Designing a minibinder against the cysteine protease Prp

The target, ribosomal processing cysteine protease Prp from Eubacteriales: MRNSRRTVPEIRGIRAVIEKRGETYLGFQTNGHAYFAPSGQDIVCAAVSMISIQTVNAIEALTTSAVTAEVKDGCLTCRLQTDSPEAQLLFKSYELGLNMILQEYGAQYIQIEYREV

The starting binder, 90 residues long: SSTRRIRRLLEEMADALRSVAERPSGDPERDLREAGERLREISRLSRPTRLFAAYLEDRAKVAVRDGMPVVDALEDAASMAELPRDFLVQ

Computed backbone of the complex, before any changes:
């Protein structure tokens, strides 16, 4: 049982930020390196990282869009440089994948945020 | 097949990380730099692995910055390289 007088160890979850302008996806940031206390938590980190990396790879391989991506200080950043309907679909697939992970593991493991850019 | 190639490259990345972990230089920054160079070399053989290689290097760097011994950070990254290998596409 937990109450407000007891300190609970903070468990770091993954934070994903989807960047949009109106209804148009423009990129994302994921904190994919959050260290979890139990080793079994690495599966969530692995799943989010693979969905994020595969989305970048798919935009580059399957669409006419240009994207940039960078990994620094525990954060994977993806930014769309030129748009296409196919890239928009791939961002929707990315969002769907993150929501599936959230549904399976819960908000203490992953949170999805939206940011107007 | 391209799927078998990617799986092999991920195994090579794990092996490279462990190889550096087995012979630490005494300088964690040098060991991380060597690991990163080895990962980049391997990833040049297949474009879909390049961002993942950058992810593994960054994961080890962050772990060391957060106080993990470099040998342990390289082993953690190697284990991560093995965990999601079935999710990569060519």
């Amino acid at each position: 049982m937990r109450n407000s007088r007891r300190t609970v160890p903070e468990i770091r979850g993954i934070r994903a930020v989807i960047e949009k302008r109106g209804e148009t996806y423009l990129g994302f940031q994921t904190n994919g390196h959050a260290y979890f206390a139990p080793s079994g938590q690495d599966i969530v980190c692995a799943a989010v990282s693979m969905i994020s990396i595969q989305t970048v790879n798919a935009i580059e391989a399957l669409t006419t869009s240009a994207v940039t991506a960078e990994v620094k200080d525990g954060c994977l950043t993806c930014r769309l440089q030129t748009d296409s309907p196919e890239a928009q679909l791939l961002f929707k697939s990315y969002e769907l994948g993150l929501n599936m992970i959230l549904q399976e593991y819960g908000a203490q493991y992953i949170q999805i945020e939206y940011r107007e850019v | 097949s391209s799927t078998r190639r990617i799986r092999r490259l991920l195994e090579e990345m794990a092996d490279a990380l462990r190889s550096v972990a087995e012979r630490p230089s005494g300088d964690p920054e040098r060991d991380l730099r060597e690991a990163g160079e080895r990962l980049r070399e391997i990833s040049r053989l297949s474009r879909p692995t390049r961002l993942f290689a950058a992810y593994l290097e960054d994961r080890a760097k962050v772990a060391v910055r957060d106080g993990m011994p470099v040998v342990d950070a390289l082993e953690d990254a190697a284990s991560m390289a093995e965990l999601p290998r079935d999710f990569l596409v060519q």

The site on the target combines helical residues from Asp42 to Glu60, strand residues including Ala69, Val71 and Lys72, and loops carrying His33, Tyr35, Asp73 and Gly74. All structures, and all judgments of whether binding rises, falls or holds, are computed rather than measured.

Each step alters the incumbent, the best design so far, and is compared with it. Substituted residues always belong to the binder, and the partners they touch to the target.

1. Is the binder predicted to be worse with phenylalanine in place of Asp58? This third-helix aspartate hydrogen-bonds to the target's His33 and the backbone of Asp73 and Gly74, and rests against Val71 and Lys72. Yes, it is far worse, and no reliable binding pose emerges. A bulky ring probably suits this polar niche poorly, since it cannot replace the carboxylate's hydrogen bonds.

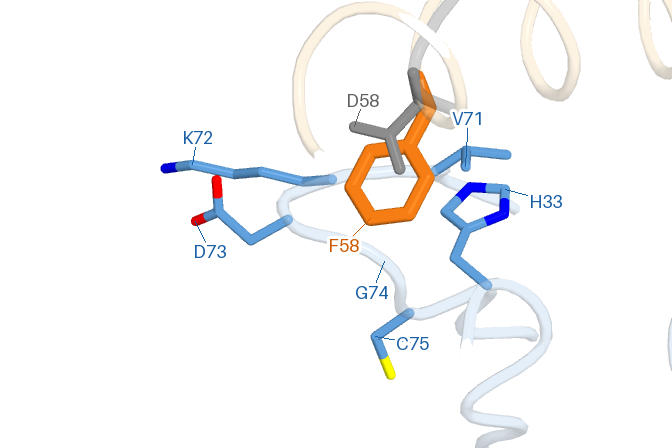
Phenylalanine (orange) in place of Asp58 (gray), with target residues (blue) including His33, Asp73 and Gly74. Here and below, any dashes link polar atoms that lie close in one sampled model; the discussion ignores those that don't recur across predictions.

2. Would arginine in place of Met68, tyrosine in place of Leu83 and phenylalanine in place of Leu88 mature affinity? Met68, in a loop, touches the target's Tyr35; Leu83, in the fourth helix, touches Asp42 and Ala46; Leu88 has no regular partner. No, predicted affinity erodes sharply. The complex cannot be modelled with confidence, so the cause is uncertain, though tyrosine may crowd the target's helix.

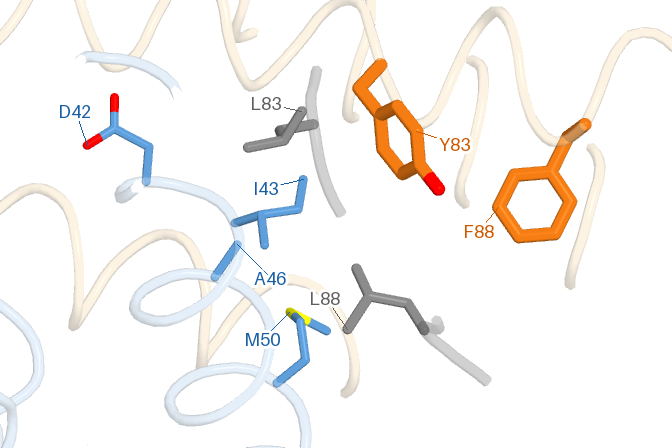
Tyrosine at 83 and phenylalanine at 88, with target Asp42, Ile43, Ala46 and Met50.

3. How does predicted affinity respond to alanine in place of Arg47, serine in place of Asp58 and phenylalanine in place of Met80? Arg47 forms a salt bridge with the target's Glu60, Asp58 bonds to His33 and the Asp73 loop, and Met80 touches Ala46. It falls. Phe80 adds contact with Cys45 and Ser58 keeps the backbone bonds, but the salt bridge and the His33 bond disappear. Either polar loss could be responsible.

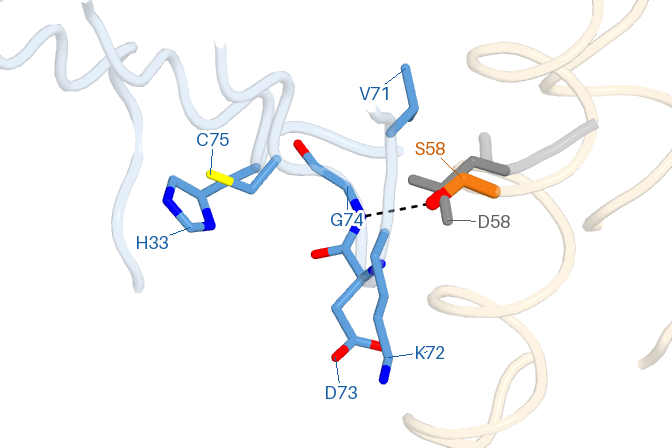
Serine at 58, with target His33, Asp73 and Gly74.

4. Is the binder expected to be worse with glutamine in place of Ile6, a first-helix residue with no lasting target contact? No, it is predicted to bind better and becomes the incumbent. Gln6 has no steady partner either. The binder's Ala54 gains the target's Val71 while Leu83 loses Asp42, which hardly explains the improvement.

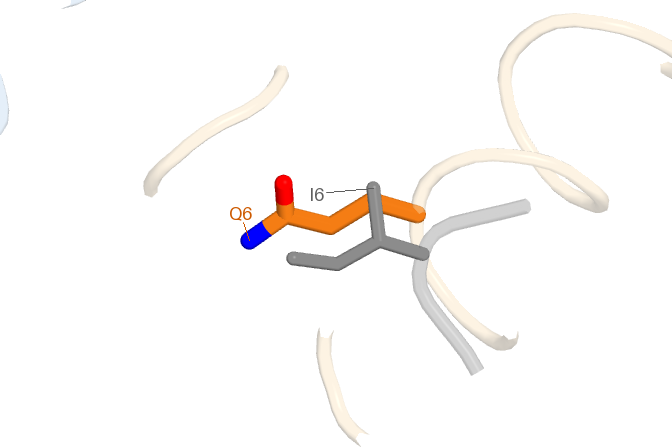
Glutamine at 6, with no target residue near enough to draw.

5. Would glycine in place of Ala54, leucine in place of Ala63 and methionine in place of Asp66 mature affinity? All lie in the third helix, where the alanines touch the target's Val71 and Tyr35 respectively and Asp66 is free. No, predicted affinity drops steeply, leaving no trustworthy pose. Glycine may loosen the helix, or leucine crowd Tyr35, but the effects cannot be separated.

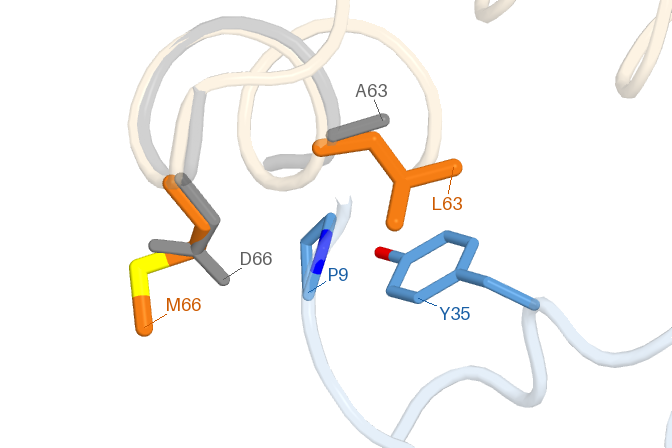
Methionine at 66 and leucine at 63, with target Pro9 and Tyr35.

6. What happens to predicted affinity with glycine in place of Leu51, tryptophan in place of Asp58 and alanine in place of Asp66? Leu51 nestles among the target's Ile53, Val56, Ala69, Val71 and Leu76, Asp58 holds its hydrogen bonds, and Asp66 has no partner. It falls a long way, and the binder cannot be placed reliably. Emptying a hydrophobic pocket and putting another ring at 58 are both plausible causes.

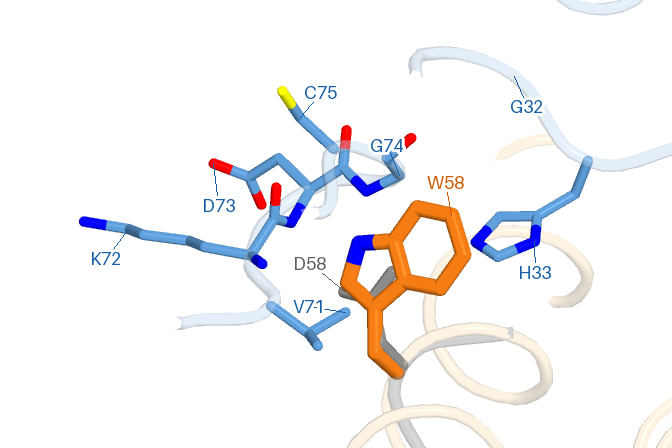
Tryptophan at 58, with target His33, Lys72, Asp73 and Gly74.

7. Is the modelled binder worse with serine in place of Ala54, phenylalanine in place of Met80 and asparagine in place of Asp86? The first two touch the target's Val71 and Ala46 respectively; Asp86 is unengaged. No, it does about as well, and the incumbent stays. Ser54 keeps Val71, Phe80 adds Cys45, and the binder's Tyr55 gains a hydrogen bond to the target's His33. Extra contacts need not mean stronger predicted binding.

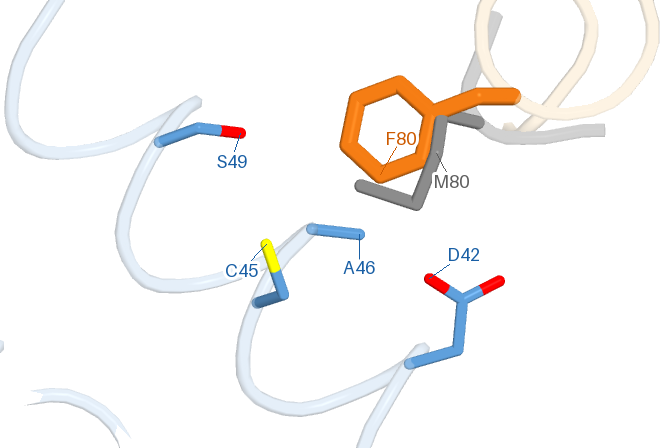
Phenylalanine at 80, with target Asp42, Cys45, Ala46 and Ser49.

8. Would serine in place of Val62, asparagine in place of Asp76 and glutamate in place of Asp86 mature affinity? Val62 lies against the target's His33 and Asp73, Asp76 sits near the like-charged Asp42, and Asp86 is free. No, predicted affinity erodes. Ser62 touches Tyr35 instead, and Asn76 only grazes Tyr35 and Asp42. Losing valine's packing may outweigh any relief of charge repulsion.

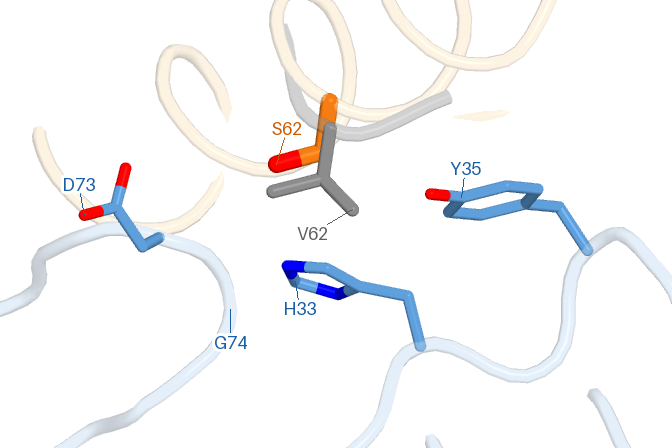
Serine at 62, with target His33, Tyr35, Asp73 and Gly74.

9. How does predicted affinity change with alanine in place of Phe52, glutamine in place of Asp86 and methionine in place of Phe87? Only Phe52 has a steady partner, the target's Ile53. It holds level, and the incumbent is kept. Ala52 scarcely reaches Ile53, while Met87 settles on the target's Ala47 and Met50. Either the ring at 52 matters little or the new packing compensates.

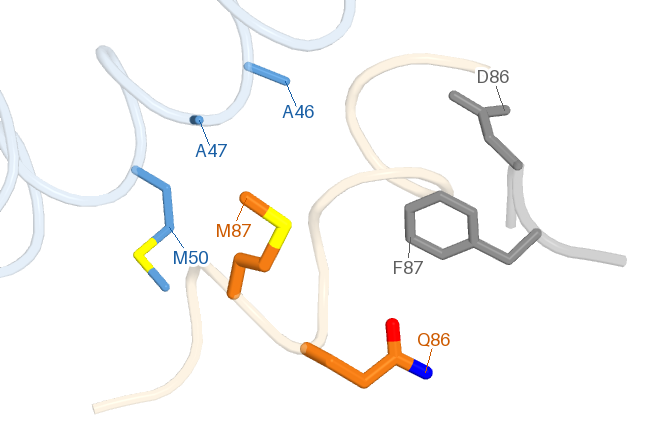
Methionine at 87 and glutamine at 86, with target Ala46, Ala47 and Met50.

10. Is the binder predicted to be worse with methionine in place of Leu51, isoleucine in place of Leu83 and lysine in place of Pro84? Leu51 fills the hydrophobic pocket, Leu83 touches the target's Ala46 and Met50, and Pro84 now has no consistent contact. Yes, it is worse. Met51 keeps all of leucine's partners, but Ile83 loses Met50 and Lys84 only brushes it. Poorer nonpolar cover of Met50 is one possible reason.

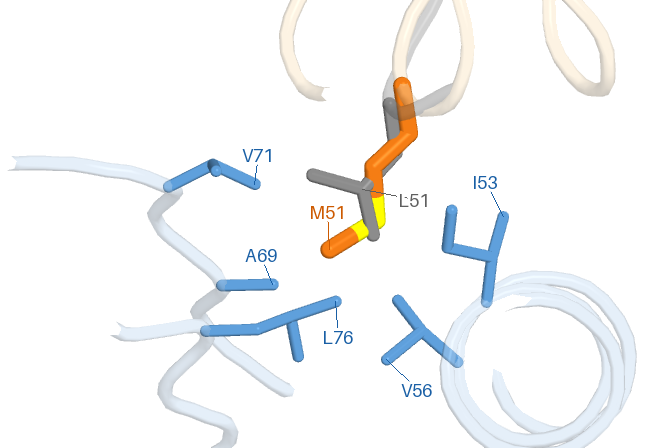
Methionine at 51, with target Ile53, Val56, Ala69, Val71 and Leu76.

11. Would glutamate in place of Leu51, which packs among the target's Ile53, Val56, Ala69, Val71 and Leu76, mature affinity? No, predicted affinity erodes severely, and no convincing pose remains. This lone substitution suggests that the pocket needs a nonpolar occupant: burying a carboxylate strips away its water and offers little in return.

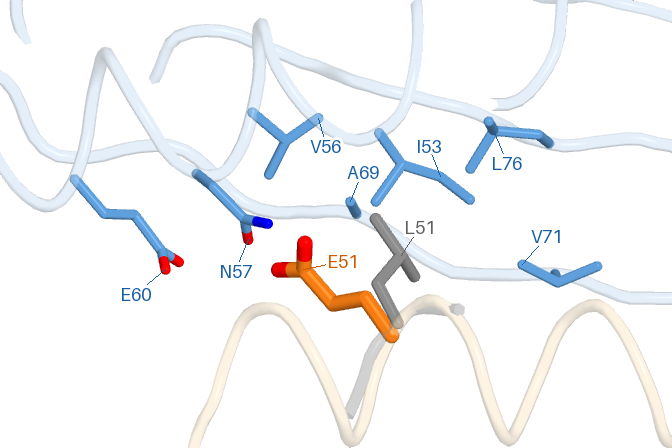
Glutamate at 51, with target Ile53, Val56, Glu60 and Val71.

12. What does predicted affinity do with valine in place of Thr3, histidine in place of Phe52 and glycine in place of Asp66? Of these, only Phe52 touches the target, at Ile53. It declines. His52 keeps that contact, Gly66 grazes the target's Thr7, and the binder shifts position. The contacts point to no clear cause.

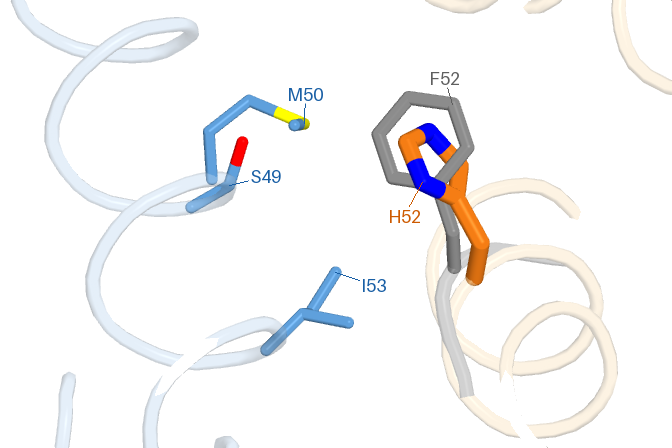
Histidine at 52, with target Ser49, Met50 and Ile53.

13. Is the binder expected to be worse with valine in place of Ala54, histidine in place of Arg65 and tryptophan in place of Asp66? Ala54 touches the target's Val71, Arg65 only skims Asp73, and Asp66 is free. Yes, it is much worse. Val54 keeps Val71, His65 has no partner, and Trp66 spreads over Thr7, Pro9 and Tyr35. The added packing evidently cannot offset some other cost, perhaps valine's poor fit within a helix.

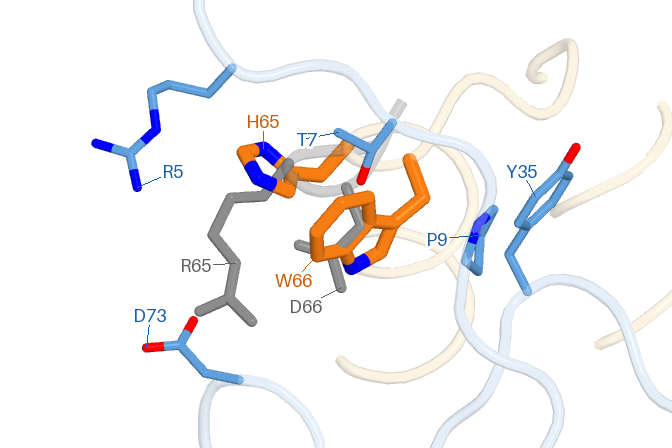
Tryptophan at 66 and histidine at 65, with target Thr7, Pro9, Tyr35 and Asp73.

14. Would aspartate in place of Ser46, glutamate in place of Asp66 and leucine in place of Pro84 mature affinity? None of the three holds a steady target contact. Yes, predicted affinity rises greatly, making this the incumbent. Leu84 packs against the target's Ala46 and Met50, Glu66 grazes Arg12, and the binder's Asp46 stays free. The binder's Arg59 and Ala63 gain backbone hydrogen bonds with the target's Tyr35, and Phe52 reaches Gln54. Leucine may both cover a nonpolar patch and regularize the fourth helix, though its share is not isolated.

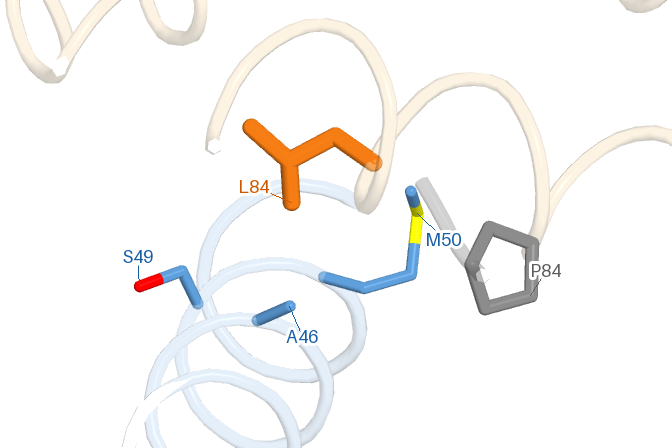
Leucine at 84, with target Ala46, Ser49 and Met50.

15. How does predicted affinity respond to leucine in place of both Ala54 and Tyr55, and glutamine in place of Glu66? Ala54 touches the target's Val71, Tyr55 packs against His33 and Ile53 and hydrogen-bonds to Ser49, and Glu66 brushes Arg12. It stays about level, so the incumbent stands. The leucines keep Val71, His33 and Ile53, but the Ser49 bond goes, as do the binder's Arg59 links to Ala34 and Tyr35. Nonpolar packing may make up the difference.

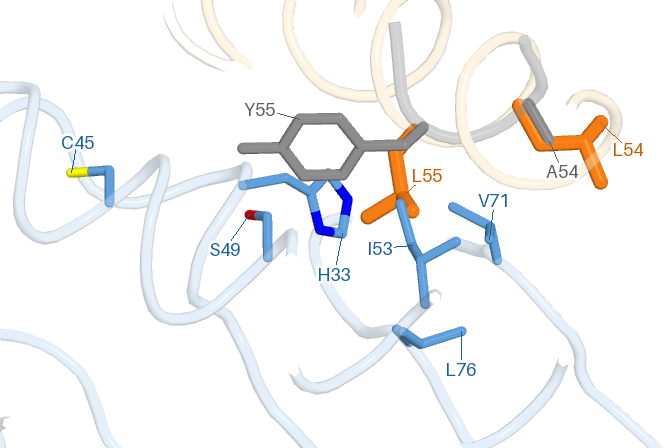
Leucines at 54 and 55, with target His33, Ser49, Ile53 and Val71.

16. Is the modelled binder worse with arginine in place of Asp58, glutamine in place of Arg59 and tyrosine in place of Arg65? Asp58 bonds to the target's His33 and the Asp73 loop, Arg59 engages residues 33 to 35 and pairs with Asp42, and Arg65 pairs with Asp73. Yes, it is far worse, with no dependable pose. Removing two salt bridges while reversing the charge at 58 probably dismantles the polar network.

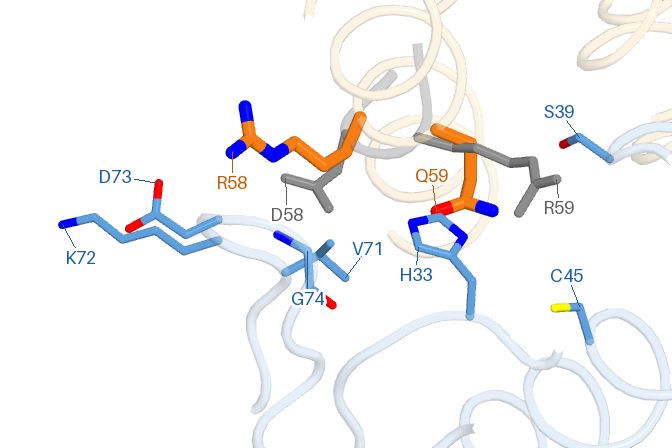
Arginine at 58 and glutamine at 59, with target His33, Asp73 and Gly74.

17. Would leucine in place of both Ala63 and Met80, and histidine in place of Phe87, mature affinity? Ala63 touches and backbone-bonds to the target's Tyr35, Met80 touches Asp42 and Ala46, and Phe87 now covers Ala46, Ala47 and Met50. No, predicted affinity erodes. Leu80 trades Asp42 for Cys45 and His87 loses Ala47. The binder's residues 59 and 63 lose their bonds to Tyr35, and Tyr55 its bond to Ser49. Leu63 may displace the Tyr35 loop, or histidine may be too polar for its patch.

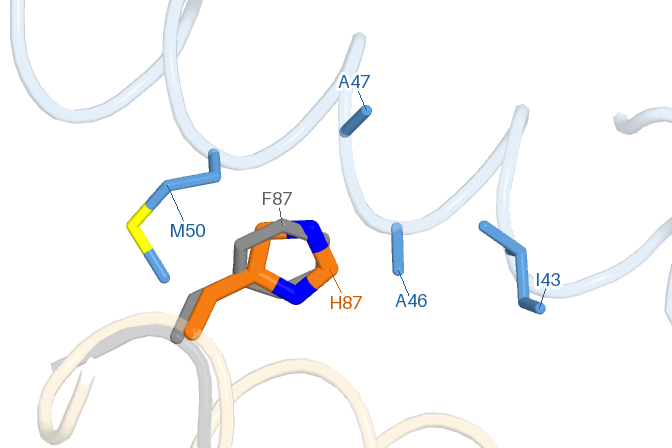
Histidine at 87, with target Ile43, Ala46, Ala47 and Met50.

18. What happens to predicted affinity with leucine in place of Phe87, which covers the target's Ala46, Ala47 and Met50? It holds steady, and the incumbent remains. Leucine keeps all three partners, suggesting that this patch does not need an aromatic ring.

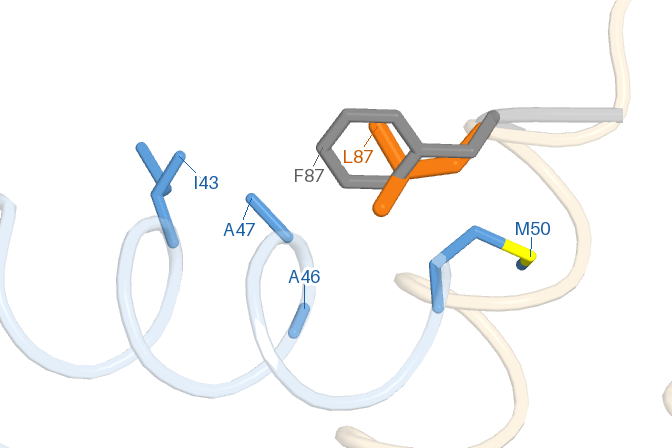
Leucine at 87, with target Ile43, Ala46, Ala47 and Met50.

19. Is the binder predicted to be worse with glutamate in place of Arg8, glycine in place of Pro48 and leucine in place of Phe87? Arg8 is free, Pro48 touches and backbone-bonds to the target's Asn57, and Phe87 covers Ala46, Ala47 and Met50. No, it is better and becomes the incumbent. Glu8 has no partner, Gly48 keeps the hydrogen bond, and Leu87 retains Ala46 and Met50. Since Leu87 alone is neutral, the other substitutions probably contribute, though the contacts do not show how.

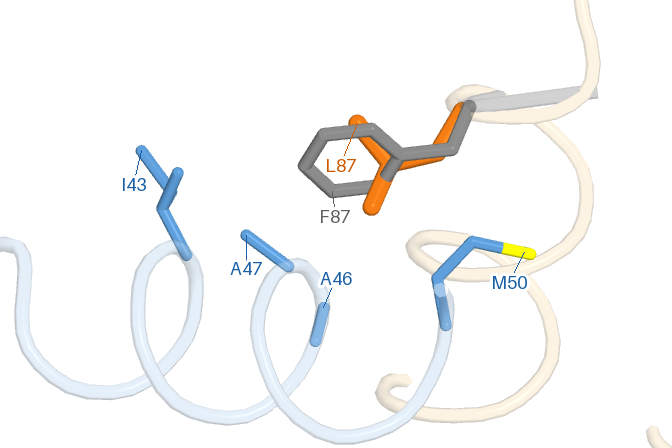
Leucine at 87, with target Ile43, Ala46, Ala47 and Met50.

The best design overall carries Gln6, Glu8, Asp46, Gly48, Glu66, Leu84 and Leu87: SSTRRQRELLEEMADALRSVAERPSGDPERDLREAGERLREISRLDRGTRLFAAYLEDRAKVAVREGMPVVDALEDAASMAELLRDLLVQ

It is predicted to bind far better than the starting binder, through a confidently modelled interface in which its Gln6 now hydrogen-bonds to the target's Gln54.

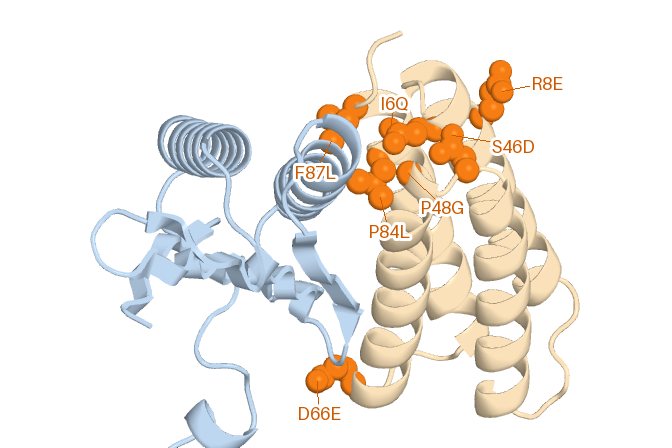
The final complex, with the target pale blue, the binder pale orange and side chains that differ from the start as orange spheres.

The predictions favor two anchors on the binder's third helix: leucine at 51, in the pocket around the target's Ile53, Val56 and Val71, and aspartate at 58, bonding to His33 and the backbone of Asp73 and Gly74. On the fourth helix they favor nonpolar side chains over the target's Ala46 and Met50, with leucine at 83 and 84 and leucine or phenylalanine at 87.

With less certainty, because these positions change only in groups, they favor keeping the binder's Arg47, Arg59 and Arg65 opposite the target's Glu60, Asp42 and Asp73, valine at 62 against His33, and a small alanine at 63 beside Tyr35. Binder positions 52, 54, 55 and 80 tolerate some replacements in combination. The clearest things to avoid are a negative charge at 51 and a bulky side chain at 58.